The surface covered by this binder lay on molybdenum cofactor guanylyltransferase from Rhizobium meliloti. It consisted of a loop rich in small and nonpolar residues, a neighbouring helix bearing a tryptophan and several charged side chains, and a second loop with an alanine and a glutamate.

Target sequence: MTGAPSHATFPPAVILAGGLSSRMGRPKAGLVLGGRSMLTRVIERLRPQVAGIAINLNADPDPASAFGLEVVPDTIPGFVGPLAGILAAMRHTVRKSPGASHVLTVPVDTPLFPKSLAARLKTAITSGGEIAVAFSAGEMHPLFALWPVALADDLEAWIHADEKRRVRAFIARHESATVEFPLIPTAAGPLDPFFNINTPEELRQAEAWLPYLEDREP

The binder was a nanobody (VHH) of 122 residues, numbered here sequentially along the chain and not by an antibody scheme.

Starting sequence: EVQLLESGGGEVQPGGSLRLSCAASGSTISSYWMSWYRQAPGKQREWVSTITTSGSTYYAESVKGRFTISRDNAKNTLYLQMSSLRAEDTAVYYCARNLKGAFFLPPSSVYWGQGTLVTVKP

Structure prediction before any mutation:
């Protein structure tokens, strides 16, 4: 293990906050869930799991930079979806964390993700070159992944090759490790910790779940 | 229009068994999380069990080990096999279609059946 410098104890992380449009008419990072912004919730949940946090976004960084976090804009023009943010995360990590082999990404719209996310994804990497990606209830959550930073050039080429630029398709091109996360048992039933918030109805559901999570989440 | 019709309720002695069914129409249940809820007299509705789109099953602590949720996708029907029934299991049982990835206490995002009564004699 010590002979493989790609296995840092805590990975660096980048929050993918660059959603272009919200069906709620405002940026997702500022949406309030139970009196705290989604961005605040993601930062607080992620900070104990990682070596450092940066935020991928292409807008005015003022409110996000108030958390003392570096803003990492996309490195490719034209807003080509989440792959551009993942590429930016890889490039940033090479420059700012030269000993790190992988970067963790998490999206801003999923504030209830597991507190064991980084540790479990890291443990799943055995050869050192795999993409480690989260699953729950039989579904891949491709924005919750540890990405080998060495894949940056291949990812950039993939984005330019006029593919549909789907994250799952990129993952399928490479060696990967999948990690199944359990649903959270609550008095109101099982909750998927990867529940994302994109609509007013999903926000109302998340608001209803908070009391059960605060009482039961270890 | 989505319709959920529960059946199989009735009276049973303590320690007995019942199998509840929920026939669905207007929606393919395999594409959604499906759940059973129950409401005892004078109490709030409570979650009983859920089966996910992948077939994983989850149970409330009070029924774990005694109840089994399953579904038959070809018949578009959800089941709840109940065994070792107790007086506290007496309730109206409801079938519910949930949103993918979560279930929800307020009913606005969930389709409900009319319910089927299970009575476990004291």
């Amino acid at each position: 293990m010590t002979g493989a410098p790609s296995h840092a104890t805590f990975p660096p992380a980048v929050i993918l906050a660059g959603g272009l449009s919200s069906r709620m008419g405002r940026p997702k990072a500022g949406l309030v869930l139970g009196g705290r912004s989604m961005l605040t919730r993601v930062i607080e949940r992620l900070r104990p799991q990682v070596a450092g946090i940066a935020i991928n976004l292409n807008a005015d960084p003022d409110p996000a930079s108030a958390f003392g976090l570096e803003v990492v804009p996309d490195t490719i023009p034209g807003f080509v979806g989440p792959l551009a943010g993942i590429l930016a995360a890889m490039r940033h990590t090479v420059r700012k964390s030269p000993g790190a082999s992988h970067v963790l990404t998490v999206p801003v719209d999923t504030p209830l993700f597991p507190k064991s996310l980084a540790a479990r994804l890291k443990t799943a990497i055995t050869s050192g070159g795999e993409i480690a990606v989260a699953f729950s209830a039989g579904e891949m959550h491709p924005l919750f992944a540890l990405w080998p930073v060495a894949l940056a050039d291949d990812l950039e080429a993939w984005i330019h090759a006029d593919e549909k630029r789907r994250v799952r398709a990129f993952i399928a091109r490479h060696e990967s490790a999948t990690v199944e996360f359990p649903l959270i048992p609550t008095a109101a039933g099982p909750l998927d910790p990867f529940f994302n918030i994109n609509t007013p109805e999903e926000l109302r559901q998340a608001e209803a779940w908070l009391p059960y999570l605060e009482d039961r989440e270890p | 229009e989505v319709q959920l019709l529960e059946s199989g309720g009735g009276e049973v002695q303590p320690g007995g068994s019942l199998r509840l069914s929920c026939a669905a129409s207007g929606s393919t249940i395999s594409s959604y999380w499906m759940s059973w809820y129950r409401q005892a007299p004078g109490k709030q509705r409570e979650w009983v069990s859920t089966i996910t789109t992948s077939g994983s099953t989850y149970y409330a602590e009070s029924v774990k080990g005694r109840f089994t949720i399953s579904r038959d996708n070809a018949k578009n029907t959800l089941y709840l096999q109940m065994s070792s029934l107790r007086a506290e299991d007496t309730a109206v049982y409801y079938c519910a279609r949930n949103l993918k990835g979560a279930f929800f206490l307020p009913p606005s995002s969930v389709y409900w059946g009319q319910g089927t009564l299970v009575t476990v004699k004291p």

All structures were computed, and each effect described reflects a model's assessment of the predicted interface, not a measurement.

At the start, binder residues W33, W47, T50 and Y58 lay against the target loop running from L183 to D192, while CDR3 reached from that loop to the helix containing E201 to W209. In each round, a script mutated the parent, meaning the best design so far.

## Round 1: F103P

F103P came out far ahead in the prediction and was carried forward. In CDR3, phenylalanine had rested against target G189, P190 and W209. Proline kept these partners and added A188 and L191. Its compact ring probably fitted better between loop and helix, and its restricted backbone may have steadied CDR3.

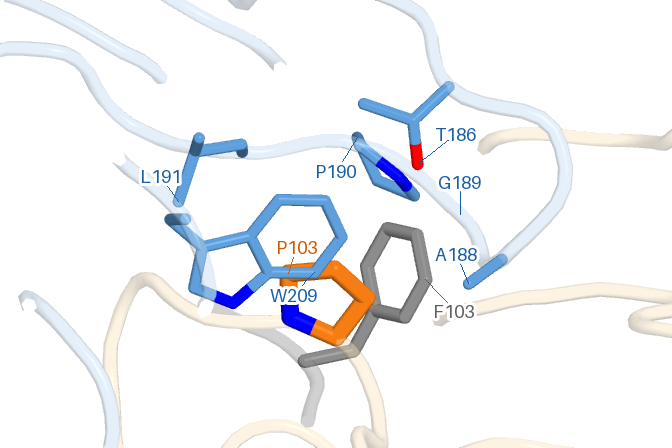
F103P near target A188, P190, L191 and W209, with the old side chain in gray, the new one in orange and target residues in blue. Only one of the repeated predictions is pictured each time, with dashes for its possible hydrogen bonds; only those that persist from model to model count as bonds in the text.

## Round 2: S109K

S109K was predicted to be very harmful and was dropped. This CDR3 serine had touched target E201 and hydrogen bonded to it through the backbone. A lysine might have been expected to pair with that glutamate, but it ended up near target R204, which suggests repulsion between positive charges.

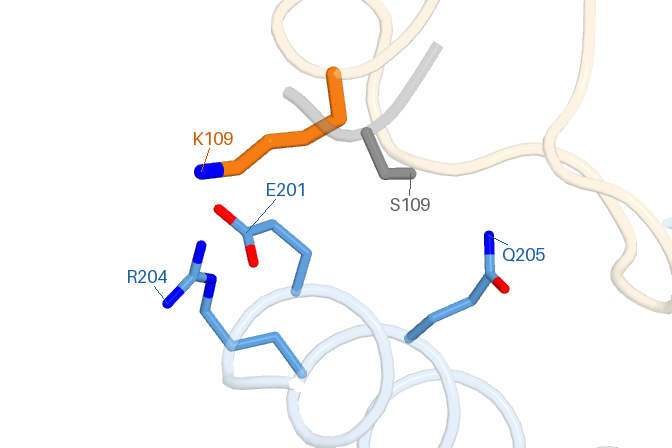
S109K beside target E201, R204 and Q205.

## Round 3: N98L+P103I+P106F+S108G

N98L+P103I+P106F+S108G, all in CDR3, fell far behind in the prediction, so the parent stayed. I103 retained target L191 and W209 but lost A188, G189 and P190, while F106 found new contacts with E201, R204 and A208. Position 98 had no stable partner before or after, and G108 lost a faint contact with target E201. The whole binder also shifted, and no single mutation could be blamed.

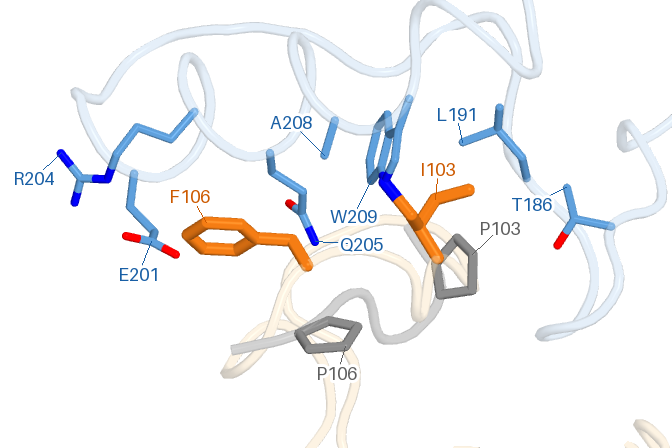
P103I and P106F with target L191, E201, R204, A208 and W209.

## Round 4: S54D+A102M+F104L+P106L

S54D+A102M+F104L+P106L was predicted to be helpful and became the parent. In CDR3, A102 had touched only target F195, whereas methionine also reached L191, Q205 and W209. P106 had lacked a stable partner, but leucine lay against target R204 and A208 and made a backbone hydrogen bond to Q205. The backbone of binder P107 gained a bond to R204.

Position 104 remained marginal, and D54 in CDR2 touched target A137 without the serine's hydrogen bond. Fuller packing at 102 and 106 was a plausible source of the gain, though neither mutation was made alone.

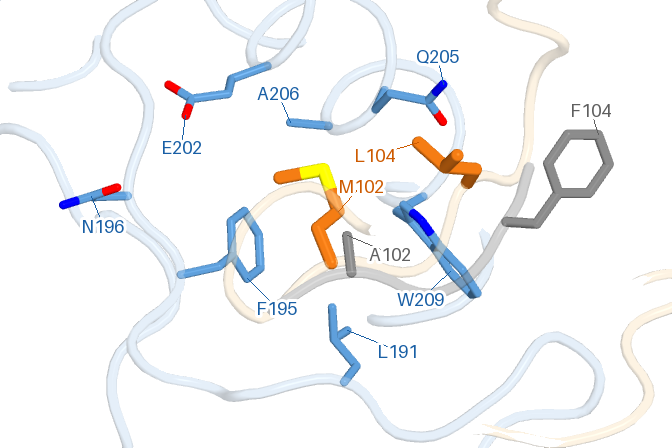
A102M and F104L among target L191, F195, Q205 and W209.

## Round 5: L106F

The prediction put L106F behind, and leucine was retained. Phenylalanine preserved the contacts with target R204 and A208 and the backbone bond to Q205, but neighbouring binder P107 lost its bond to R204. The bulkier ring may have nudged this stretch of CDR3 out of position.

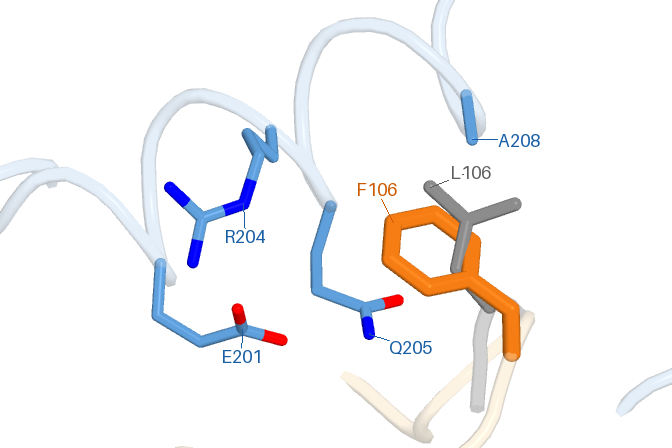
L106F against target R204, Q205 and A208.

## Round 6: Y58I

Y58I, in CDR2, was predicted to be strongly harmful and was discarded. Both side chains touched target L183 and P190, so the local contacts did not explain the loss. A flat aromatic ring may cover that patch better than a branched chain. Farther away, binder L105 lost target Y212, and P107 lost its bond to R204.

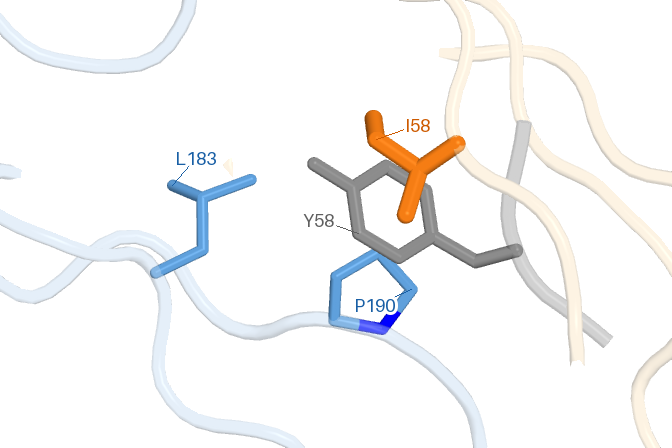
Y58I next to target L183 and P190.

## Round 7: L105G

L105G came out behind in the prediction and was not kept. This CDR3 leucine had covered target A208, W209 and Y212, with a backbone hydrogen bond to Q205. Glycine made no lasting contact. Removing the side chain probably uncovered nonpolar surface and made the loop more flexible.

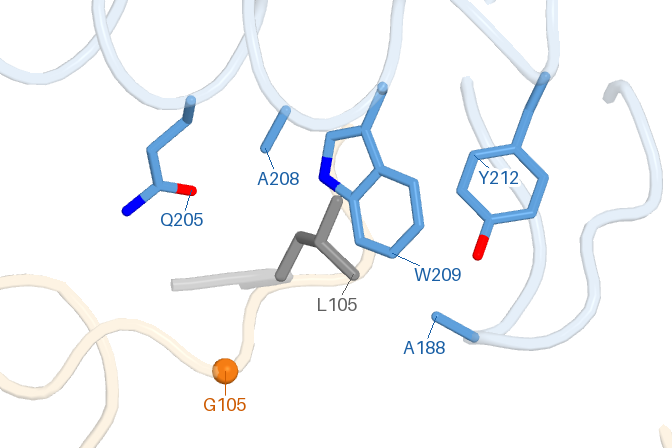
L105G facing target Q205, A208, W209 and Y212.

## Round 8: S108H

S108H was predicted to be harmless but no improvement, leaving the parent in place. The CDR3 serine had only grazed target E201 and R204, and histidine found no consistent partner. Backbone bonds from binder L106 and P107 to the helix also disappeared, a reminder that a lost hydrogen bond need not carry a net cost.

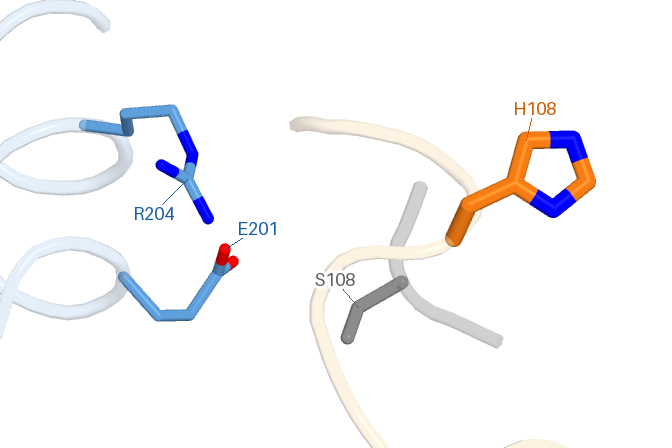
S108H near target E201 and R204.

## Round 9: T52I+V110P

With T52I+V110P the design came out ahead in the prediction, and both mutations were carried forward. In CDR2, threonine had made no stable contact, whereas isoleucine met target A137, a suitable nonpolar partner that binder D54 now released. Position 110 in CDR3 stayed off the target. Either the new packing or a stiffer CDR3 could have been responsible.

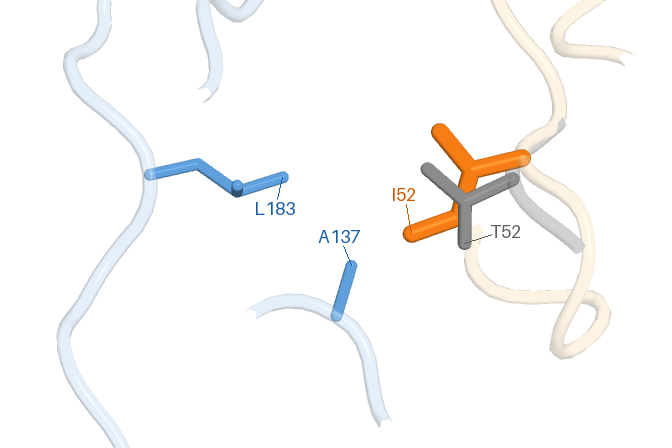
T52I with target A137 and L183.

## Round 10: P103F

P103F, a return to the starting residue, was predicted to be very harmful, so proline stayed. Phenylalanine kept the backbone bond to target W209 and touched A188, but it lost L191. Binder L99, L104 and L106 also lost contacts with the helix, suggesting that the large ring disturbed the seating of CDR3.

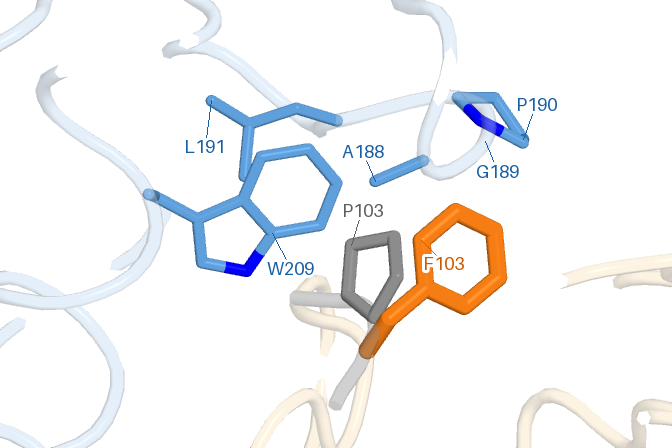
P103F among target A188, G189, P190, L191 and W209.

## Round 11: T50I+Y58F+L99Y+P107Y

T50I+Y58F+L99Y+P107Y finished behind the parent in the prediction and was set aside. In CDR2, I50 still touched target P190, and F58 still touched L183 and P190. In CDR3, Y99 met target E201, E202 and Q205 just as leucine had. Y107 lacked the proline's backbone bond to R204, and binder S108 lost a hydrogen bond that it made to E201 in this parent. A looser hold on the helix was one possible cause, but the mutations could not be judged separately.

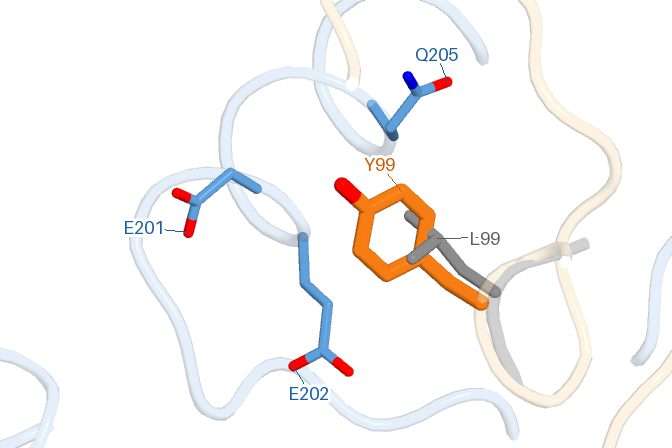
L99Y beside target E201, E202 and Q205.

## Round 12: Y58W+L106D

Y58W+L106D came out about level in the prediction and was not adopted. Tryptophan kept target L183 and P190 and added P185. Aspartate exchanged the leucine's packing for a salt bridge with target R204, but also sat close to the negative E201. Gains and losses may have cancelled, or both mutations may have mattered little.

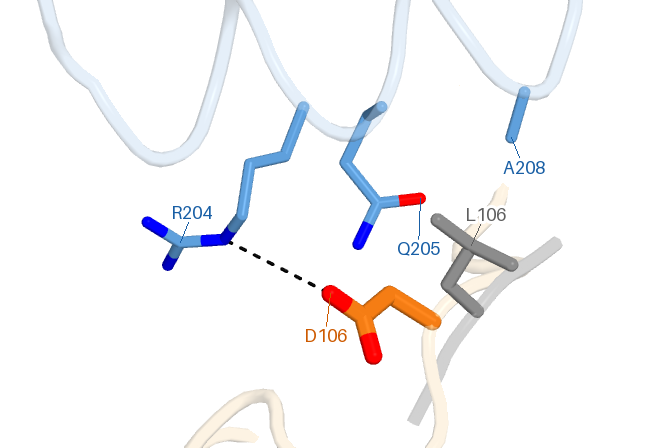
L106D with target R204, Q205 and A208.

## Round 13: W33M+P107E

W33M+P107E was predicted to be harmful, and the parent was unchanged. The CDR1 tryptophan had spread across target L183, P190, L191 and D192, a patch that the slimmer methionine only brushed. In CDR3, E107 lost the backbone bond to target R204 and formed no salt bridge in its place. Either loss could have contributed.

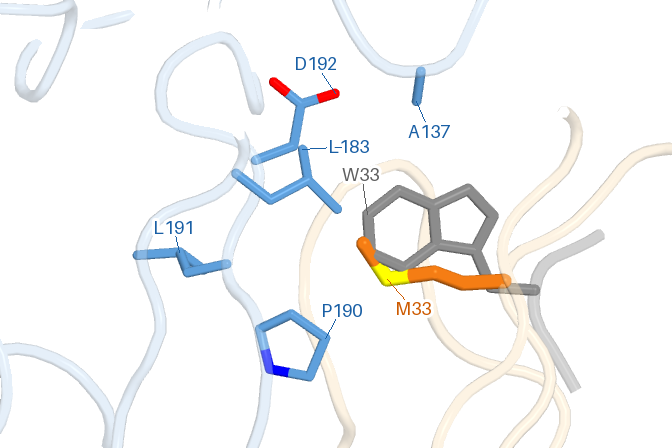
W33M over target L183, P190, L191 and D192.

## Round 14: M102L+P103V+L105P+S108P

The prediction placed M102L+P103V+L105P+S108P behind, and this CDR3 set was dropped. L102 kept the methionine's partners, but V103 no longer packed against target L191 or W209. P105 preserved the leucine's nonpolar contacts without its backbone bond to Q205, and P108 lost the serine's bond to E201. The cost could not be assigned to any one position.

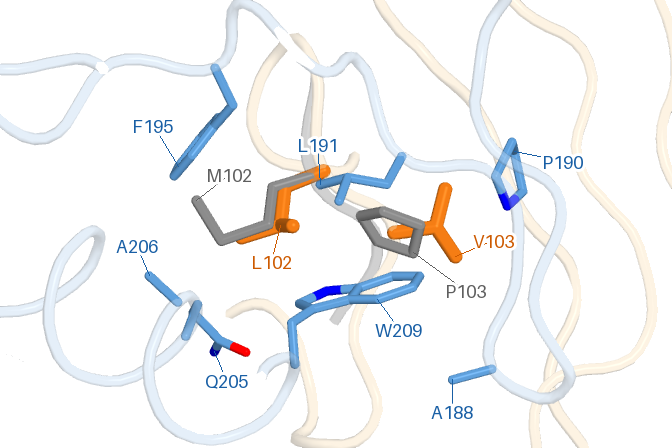
M102L and P103V near target P190, L191, F195 and W209.

## Round 15: P103I+L104F

P103I+L104F was predicted to be roughly neutral, so the parent remained. Isoleucine held on to target G189 and W209 but gave up P190 and L191, while position 104 touched Q205 with either side chain. The contacts did not explain why the thinner packing at 103 was tolerated.

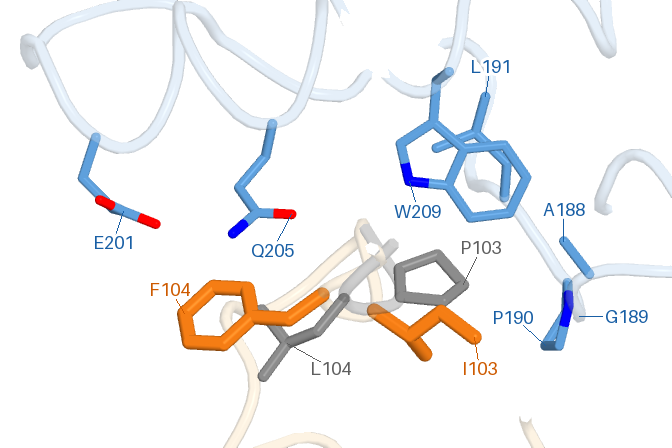
P103I and L104F with target G189, P190, L191, Q205 and W209.

## Round 16: L105P

L105P edged slightly ahead in the prediction and was carried forward. Proline stayed against target A208 and W209 but gave up A188, Y212 and the backbone bond to Q205. Meanwhile binder P103 gained a contact with target A188, and framework Y37 hydrogen bonded to the backbone of that alanine. Unlike glycine, proline offered both nonpolar surface and rigidity, which may have outweighed its shorter reach.

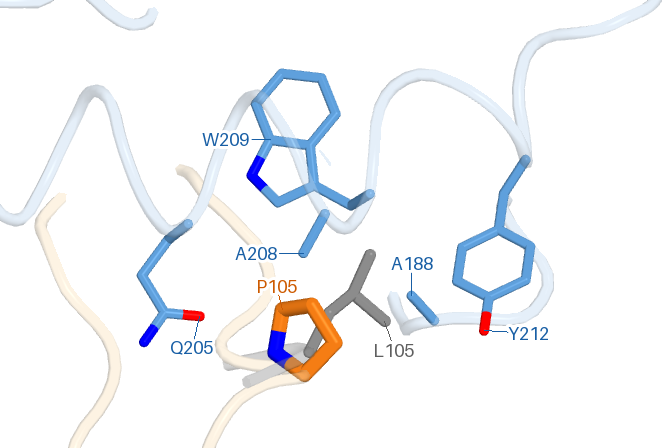
L105P near target A188, A208, W209 and Y212.

## Round 17: P103I

P103I alone came out far behind in the prediction and was rejected. Isoleucine kept target G189, P190 and W209 but lost A188 and L191, and the bond from binder Y37 to A188 vanished. The contrast with round 15 suggests a dependence on neighbouring residues, since that design carried F104 and L105, whereas this one had L104 and P105.

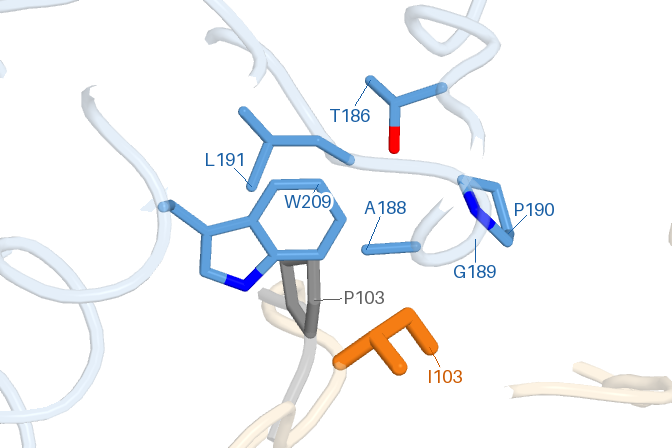
P103I among target A188, G189, P190, L191 and W209.

## Round 18: S108G

S108G was predicted to be harmful, and serine was kept. Glycine lost the hydrogen bond to target E201, and binder Y37 lost its bond to A188. Histidine had been tolerated here when the serine barely reached the target, so the cost may have come from the bond formed since then, or from the flexibility of glycine.

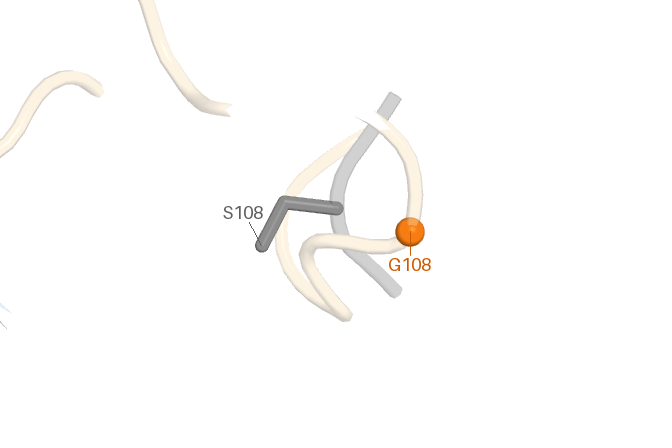
S108G, with the old binder laid onto the new pose and no target residue close enough to be drawn.

## The resulting design and its target

The best design came from round 16 and stood far ahead of the start in the prediction, with a confidently modelled interface. It carried T52I+S54D+A102M+F103P+F104L+L105P+P106L+V110P.

Final sequence: EVQLLESGGGEVQPGGSLRLSCAASGSTISSYWMSWYRQAPGKQREWVSTIITDGSTYYAESVKGRFTISRDNAKNTLYLQMSSLRAEDTAVYYCARNLKGMPLPLPSSPYWGQGTLVTVKP

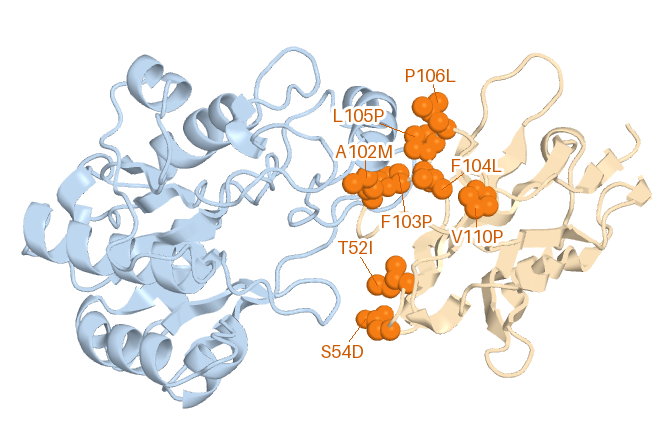
The whole final complex, with the target in pale blue, the binder in pale orange and side chains that differ from the start as orange spheres.

On the target loop from L183 to D192, the predictions favored a broad, largely aromatic face, supplied by binder W33, W47, T50 and Y58, with I52 on nearby target A137. Between that loop and target W209, they favored a compact proline at binder position 103, the clearest preference seen. Along the helix, the favored design placed nonpolar side chains at binder positions 99, 102, 105 and 106, with M102 reaching target F195 and W209, though several of these were only examined in combination. Polar contacts completed the interface, including binder K100 with target E139, S108 with E201, and CDR3 backbone bonds to D192, R204, Q205 and W209.

The predictions went against phenylalanine at binder position 103 or 106, isoleucine at 58, and isoleucine at 103 alongside L104 and P105. They also disfavored glycine at 105 or 108 and lysine at 109. Added charge near the helix brought no predicted gain, probably because target E201 and R204 lay so close together that a side chain attracted by one risked repulsion from the other.